We began with a 67-residue minibinder resting against a bacterial BMC domain-containing protein. Its N-terminal loop ran alongside a target strand, while its first and third helices lay over neighbouring target loops. All the structures and binding effects described here were computed, and none was measured.

Target sequence: MSESYTAVGMVEFNSIAAGIDAADQMVKTAQVDPLFFKTICPGKFVAAVTGDVAAVSASVNAGRETHADALVDWFIIPNIHRDVIGALAGATGITERGALGIIETFSAASIVVASDAAVKAADVQLLDVRVALGLGGKGYALMTGDVAAVNAAVEAGSTAAAESGLLVSKVVIPSPAETVFEQIA

Starting binder: SNLSGVYSPEYHKALQLMAAFYFKLKAEGKTVEEARKDFEKFIDENPGYNREYMEELAEYLLAELAQ

Computed backbone of the complex, before any changes:
Amino acid sequence: MSESYTAVGMVEFNSIAAGIDAADQMVKTAQVDPLFFKTICPGKFVAAVTGDVAAVSASVNAGRETHADALVDWFIIPNIHRDVIGALAGATGITERGALGIIETFSAASIVVASDAAVKAADVQLLDVRVALGLGGKGYALMTGDVAAVNAAVEAGSTAAAESGLLVSKVVIPSPAETVFEQIA
Amino acid sequence: SNLSGVYSPEYHKALQLMAAFYFKLKAEGKTVEEARKDFEKFIDENPGYNREYMEELAEYLLAELAQ
Repeated sequence: MSESYTAVGMVEFNSIAAGIDAADQMVKTAQVDPLFFKTICPGKFVAAVTGDVAAVSASVNAGRETHADALVDWFIIPNIHRDVIGALAGATGITERGALGIIETFSAASIVVASDAAVKAADVQLLDVRVALGLGGKGYALMTGDVAAVNAAVEAGSTAAAESGLLVSKVVIPSPAETVFEQIA
Repeated sequence: SNLSGVYSPEYHKALQLMAAFYFKLKAEGKTVEEARKDFEKFIDENPGYNREYMEELAEYLLAELAQ
């Protein structure tokens, strides 16, 4: 059975009403699944979808055109690992606790690419991948696994982010406190 | 290599440029007040970029510097 990779598309608006209207068109225009549709301070809106690259491209193009004058930013990234898709959608859970890896970047696109590189490089579990402040704002990825796997994953992911000049920080905690895990997982 | 994918080219290029300038100012130990003036001058010196994007990014990066 051939594996299929999925694309991620995101569109950001400086109007919540325009963003909701555009998100509706994005899901009506093509066979995509929502990752999240949410407001971001101050008064911005982000619509994120996944699907095959042709569907995501059609969806993002519809979002860009619905309210072009409210459009702030957009991207389409193909060939993204399913674990990154799950983390973006908030569908993660802790199965085993290990070392903790954190990558922080200046953009949503760079954290998606960094997270993808991380999970492809080593056997880690993504706990969270988050777009904190919009597409041109802070992103972070949180992962766990044995120390060697987390070190390898963080190195691969941070190298990918650094190639675009958007890496903010990287951290590996080999033996994180139990309460840290409980509060951030 | 850079990020793989298709992006809003104006905003993405402005972000990369402004992030590079931010890291320079941070390495120089600039205060938020000094950095604000430096960002304003830098934006004026780079008129080929969308000014509204550059100003928005400057405010975001100044907030980041203040942390």

In the binder's loop, Val6 and Ser8 made backbone hydrogen bonds with the target's Ile76 and Trp74, respectively. From the helices, binder residues Tyr22, Phe23, Tyr60 and Leu61 gathered around the target's Phe106. Binder Glu56 and Glu64 formed salt bridges with target Lys44 and Lys138.

The first trial combined V6F, Y60T and E64Q. Binder Val6 had rested on target Trp74, Tyr60 had touched target Phe106, Leu133 and Gly137, and Glu64 had paired with target Lys138. The variant ranked lower than the start. The model could not place it reliably, so any explanation was an inference, but losing an aromatic ring and a salt bridge together was a plausible cost.

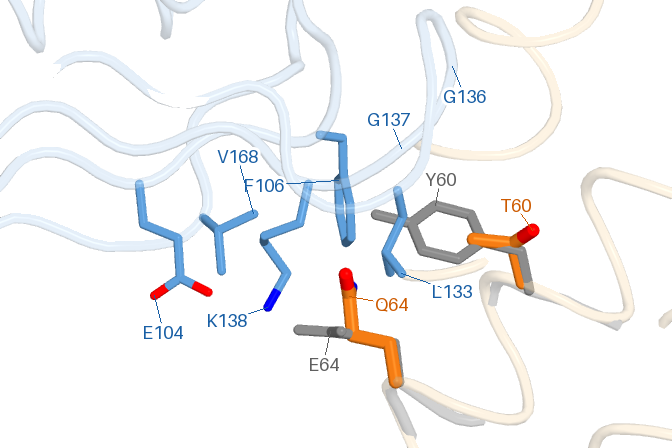
E64Q and Y60T are overlaid on the earlier pose near target Glu104, Phe106 and Lys138, with old side chains gray, new ones orange and target residues blue. Here and below, any dashes link polar atoms that lie close in one sampled model; some don't hold up in repeat predictions, and the text doesn't count them.

Next came L3K, A19L and E56R. Binder Leu3 had lain against the target's Ala109, Ser110, Val113 and Ser164, Ala19 had grazed target Phe106, and Glu56 had paired with target Lys44. These edits were predicted to impair binding, and no dependable pose emerged. Arginine facing that lysine may have turned attraction into repulsion, although the other edits could also have contributed.

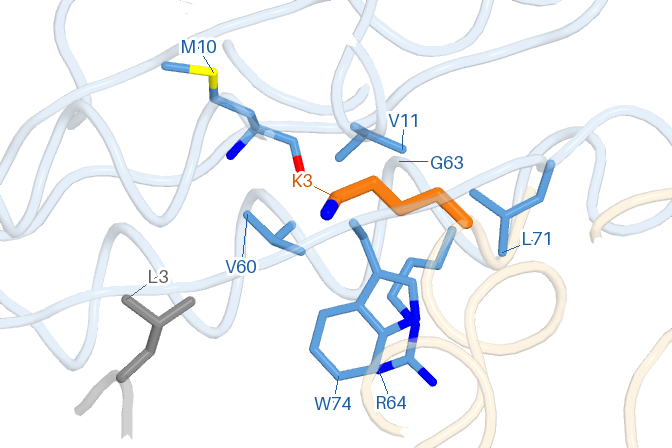
L3K is overlaid on the earlier pose, with target Val60, Arg64, Leu71 and Trp74 drawn.

Trial 3 made the single edit F23Y, adding a hydroxyl to a binder ring that leaned on target Phe106. This was predicted to be damaging. The binder's position became uncertain, perhaps because the hydroxyl found neither room nor a hydrogen-bond partner in that cluster.

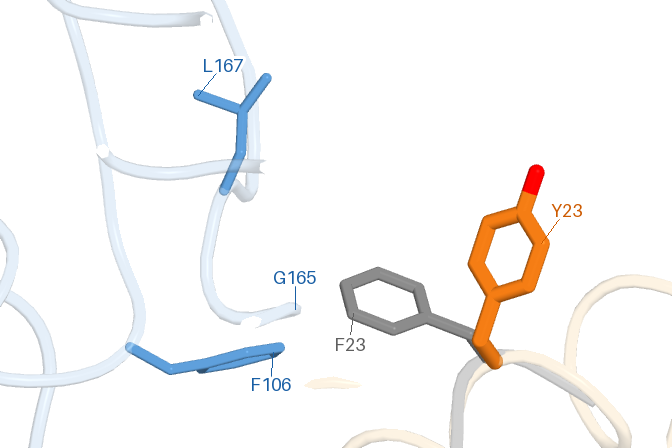
F23Y is overlaid on the earlier pose beside target Phe106, Gly165 and Leu167.

Trial 4 brought together Y7K, Y22R and E64G. Binder Tyr7 had touched the target's Phe75, Ile77 and Ala109, while Tyr22 and Glu64 had both met target Phe106. By the model, this variant was less likely to bind, and it had no settled pose. Replacing rings with positive charges could have cost packing, while glycine removed the acidic partner of target Lys138 and may have loosened the helix.

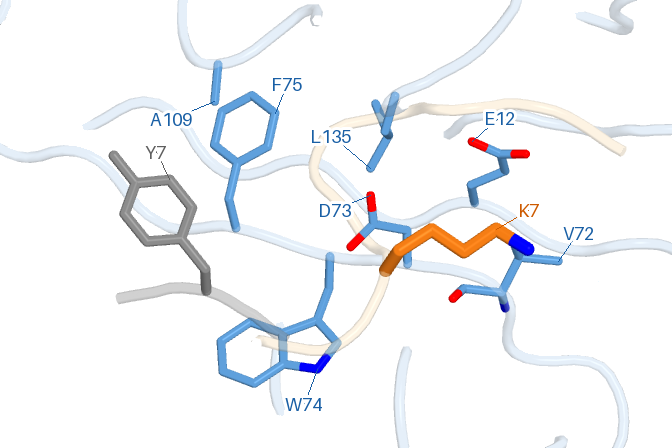
Y7K is overlaid on the earlier pose near target Trp74, Phe75 and Ala109.

The lone edit A19D changed a binder alanine that only brushed the target's Phe106, Gly165 and Leu166. It was predicted to weaken binding. No reliable contacts could be read, but a carboxylate in such nonpolar surroundings would probably shed water with little compensation.

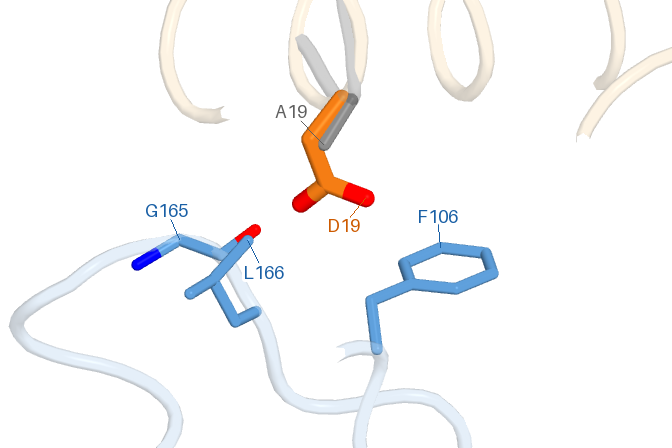
A19D is overlaid on the earlier pose among target Phe106, Gly165 and Leu166.

Trial 6, still working from the starting design, tried V6Q. Binder Val6 had sat on target Trp74 and bonded through its backbone to target Ile76. The edit was predicted to be tolerated, with essentially no change in rank, and was not kept. Glutamine preserved both interactions and also lay against target Ile76, suggesting that backbone pairing mattered more here than having valine.

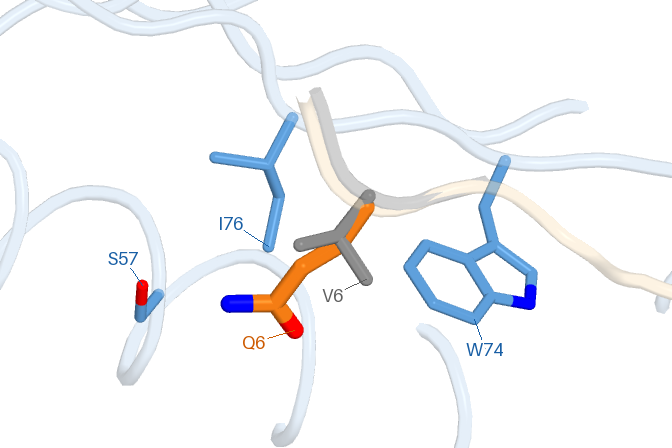
V6Q is shown with target Ser57, Trp74 and Ile76.

Further along the loop came Y7Q and S8N. Binder Tyr7 had spanned target Phe75, Ile77 and Ala109, and Ser8 had touched and paired with target Trp74. The variant ranked higher and became the best design so far. Binder Gln7 retained only the contact with target Phe75. Asn8 kept serine's interactions, touched target Asp73 and added a hydrogen bond to the backbone of target Val72. Firmer attachment to the strand was a likely reason, though neither edit was tested alone.

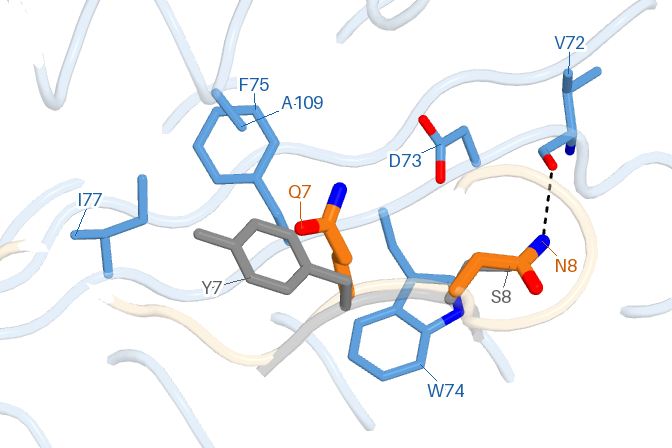
S8N and Y7Q are shown along target Val72, Asp73, Trp74 and Phe75.

On that background, trial 8 introduced L3T. Binder Leu3 had by then been resting on target Val113 alone. The edit was predicted to strengthen binding greatly and was carried forward. Thr3 lay against a different patch, the target's Asn79 and Ile80. Elsewhere, binder Val6 gained packing with target Ile76, while binder Tyr60 added a hydrogen bond to the backbone of target Phe106 and packing with target Lys138. The smaller, more polar side chain may have let the loop, and with it the whole binder, settle more favorably.

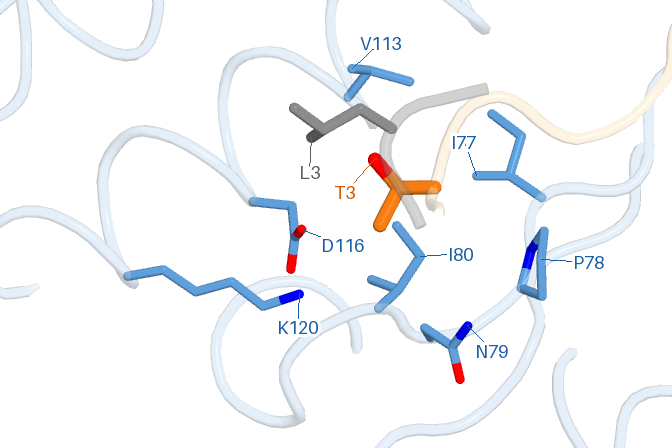
L3T is shown with target Asn79, Ile80 and Val113.

Trial 9 altered both ends of the binder with S1H and Q67W. Ser1 had only skimmed the target's Tyr5, Asn79 and Lys120, as Gln67 had target Lys138. The result ranked lower than the best design so far. Neither new residue held a lasting contact with the target, and the contacts did not explain the drop.

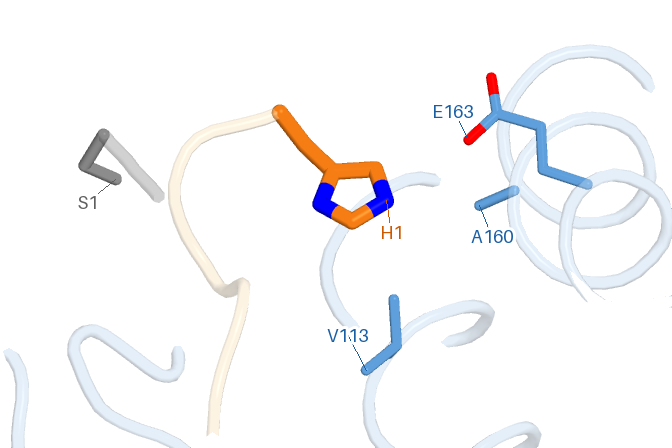
S1H is shown with target Val113, Ala160 and Glu163, with the old binder overlaid on the new pose.

L15V and E56Y followed. Binder Leu15 had pressed against target Leu166, and Glu56 had bridged to target Lys44 while lying near the like-charged target Glu12. The pair was predicted to be severely damaging, leaving no trustworthy pose. Valine may have been too short to reach its partner, and any relief from repulsion that tyrosine offered came at the price of the salt bridge.

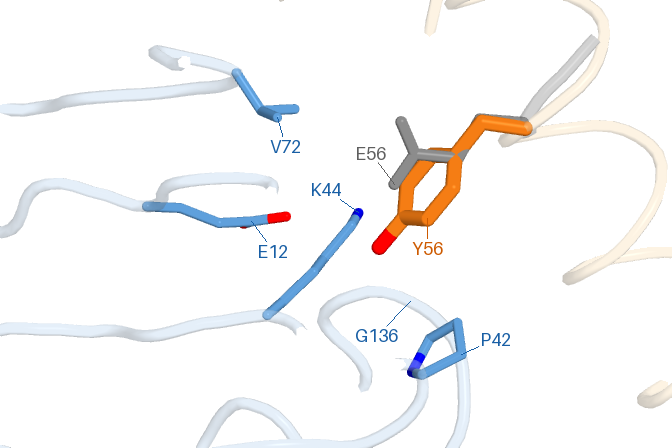
E56Y is overlaid on the earlier pose near target Glu12, Pro42 and Lys44.

Trial 11 paired G5L with Y53P. Binder Gly5 had lightly touched target Ile76, Ile77 and Pro78, while Tyr53 had rested on target Val72 and hydrogen-bonded to its backbone. This variant ranked far lower and could not be placed with confidence. Proline lacks the amide hydrogen that a helix uses, so it may have distorted the third helix besides removing tyrosine's contacts. The leucine's share was unknown.

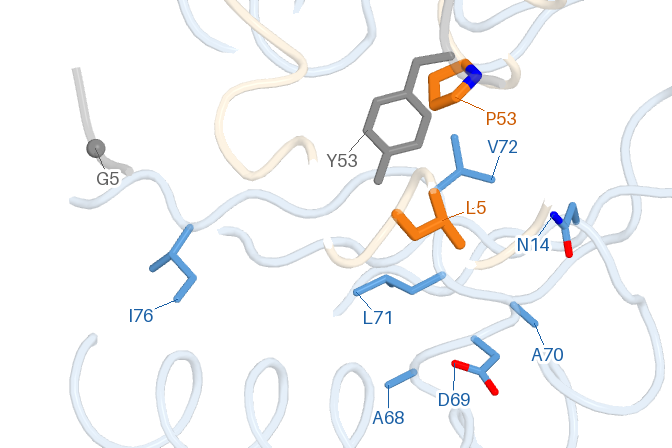
G5L and Y53P are overlaid on the earlier pose with target Leu71, Val72 and Ile76.

Trial 12 made T3F, V6I and Q7Y in the binder's loop. Thr3 had touched target Asn79 and Ile80, Val6 target Trp74 and Ile76, and Gln7 target Phe75. Together the edits were predicted to impair binding. Phe3 moved to target Ala109 and Val113, Ile6 kept its backbone bond but lost packing with target Ile76, and Tyr7 recovered its original contacts. Binder Tyr60 lost its bond to target Phe106. The bulkier residues seemed to draw the binder back toward its starting arrangement.

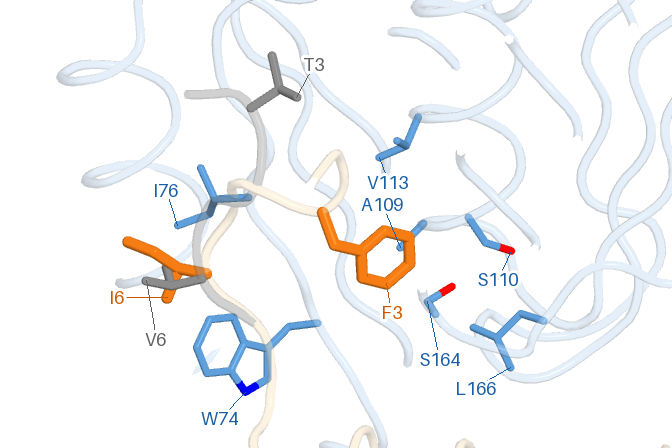
T3F and V6I are shown with target Trp74, Ile76, Ala109 and Val113, with the old binder overlaid on the new pose.

Then came G5P and Y60F. Binder Gly5 had made only glancing contact, whereas Tyr60 had touched target Phe106, Gly136 and Lys138 and hydrogen-bonded to the backbones of Phe106 and Lys138. The combination was predicted to be tolerated, ranking about level, and was not adopted. Pro5 reached target Ile77 and Val113. Phe60 lay against target Phe106, Leu133 and Gly137 without the hydrogen bonds, and binder Val6, Asn8 and Ala19 each lost some packing. Gains and losses may have cancelled, or both edits may have mattered little.

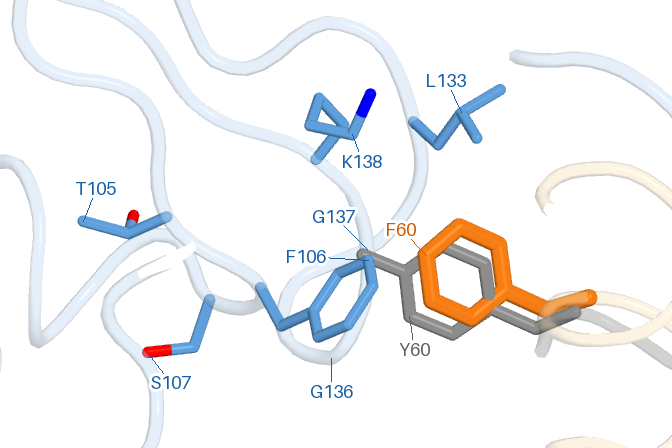
Y60F is shown with target Phe106, Leu133, Gly137 and Lys138.

Trial 14 changed the binder's third helix with Y53L, Y60M and E64S. Tyr53 had bonded to the backbone of target Val72, Tyr60 to that of target Phe106 and Lys138, and Glu64 had bridged to the same lysine. The model found this variant less likely to bind. Leu53 made no steady contact, Met60 touched only target Phe106, and Ser64 replaced the salt bridge with a hydrogen bond. The helix had probably lost anchoring along its length.

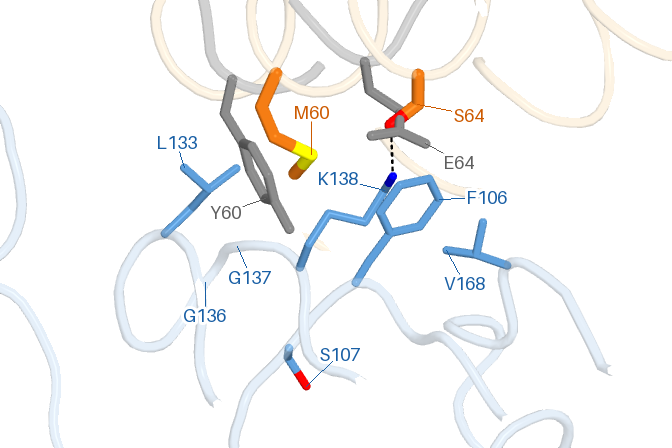
Y60M and E64S are shown near target Phe106, Gly136 and Lys138.

Trial 15 combined N8F and Y22W. Binder Asn8 had engaged the target strand from Val72 to Trp74, and Tyr22 had leaned on target Phe106. Binding was predicted to weaken sharply, and the pose was unresolved. Phenylalanine could not supply asparagine's side-chain hydrogen bond, and tryptophan may have crowded the aromatic cluster, so either could have been responsible.

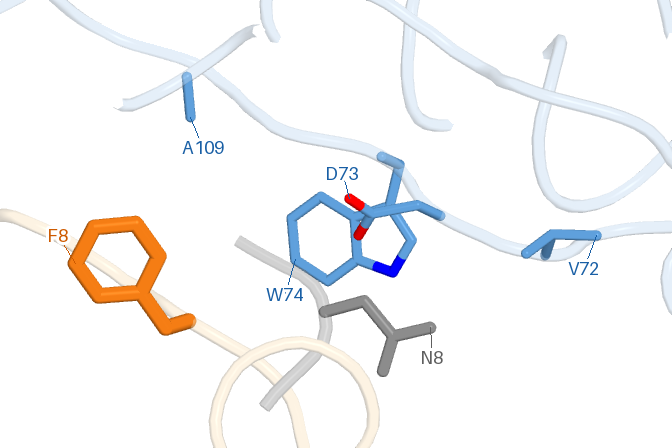
N8F is overlaid on the earlier pose beside target Val72, Asp73 and Trp74.

Trial 16 introduced G5P, A19V and A20D. Binder Gly5 had grazed target Ile76 through Pro78, Ala19 had come to rest on target Phe106, and Ala20 had no regular target partner. The set was predicted to be advantageous and was kept. Pro5 again met target Ile77 and Val113, Val19 touched target Leu166 as well as Phe106, and Asp20 made no lasting contact. Binder Val6 lost packing with target Ile76, as did binder Glu64 with target Phe106. The added nonpolar contacts plausibly outweighed those losses, though no single edit could take the credit.

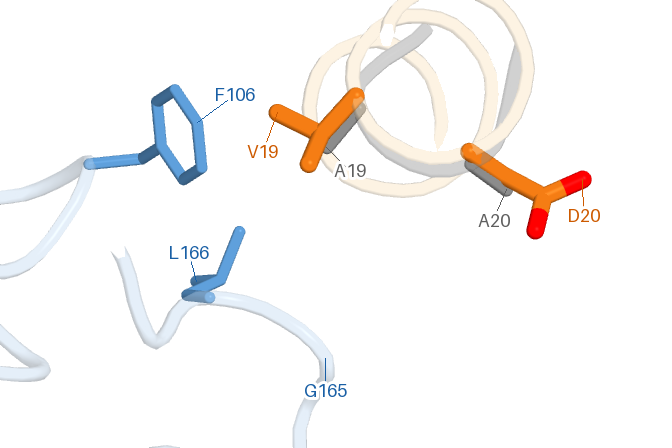
A19V and A20D are shown with target Phe106, Gly165 and Leu166.

That variant was the best overall. Carrying L3T, G5P, Y7Q, S8N, A19V and A20D, it ranked far higher than the start and had a confidently predicted interface.

Final binder: SNTSPVQNPEYHKALQLMVDFYFKLKAEGKTVEEARKDFEKFIDENPGYNREYMEELAEYLLAELAQ

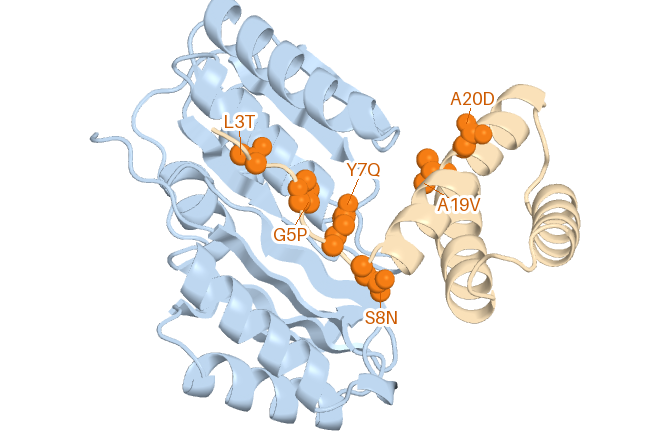
The whole final complex is shown with the target pale blue, the binder pale orange and the side chains that differ from the start as orange spheres.

So what did this target want from a binder? Along its strand, the predictions favored a loop paired through the backbone at binder positions 6 and 8, with modest side chains: threonine at 3, the only gain traced to a single edit, and glutamine at 7 together with a hydrogen-bonding asparagine at 8. Position 6 accepted valine or glutamine, and proline fitted at 5. Variants that put large aromatic residues into this loop ranked lower, though always in combination with other edits.

Around target Phe106 and Leu166, the predictions favored a close nonpolar fit from binder Leu15, Val19, Tyr22, Phe23 and Leu61, with an aromatic ring at 60. They also favored keeping binder Tyr53 against target Val72, and glutamates at binder positions 56 and 64 opposite target Lys44 and Lys138. The clearest things to avoid in the binder were aspartate at 19 and an added hydroxyl at 23. Less directly, the predictions argued against giving up those salt bridges or putting proline or glycine into the third helix.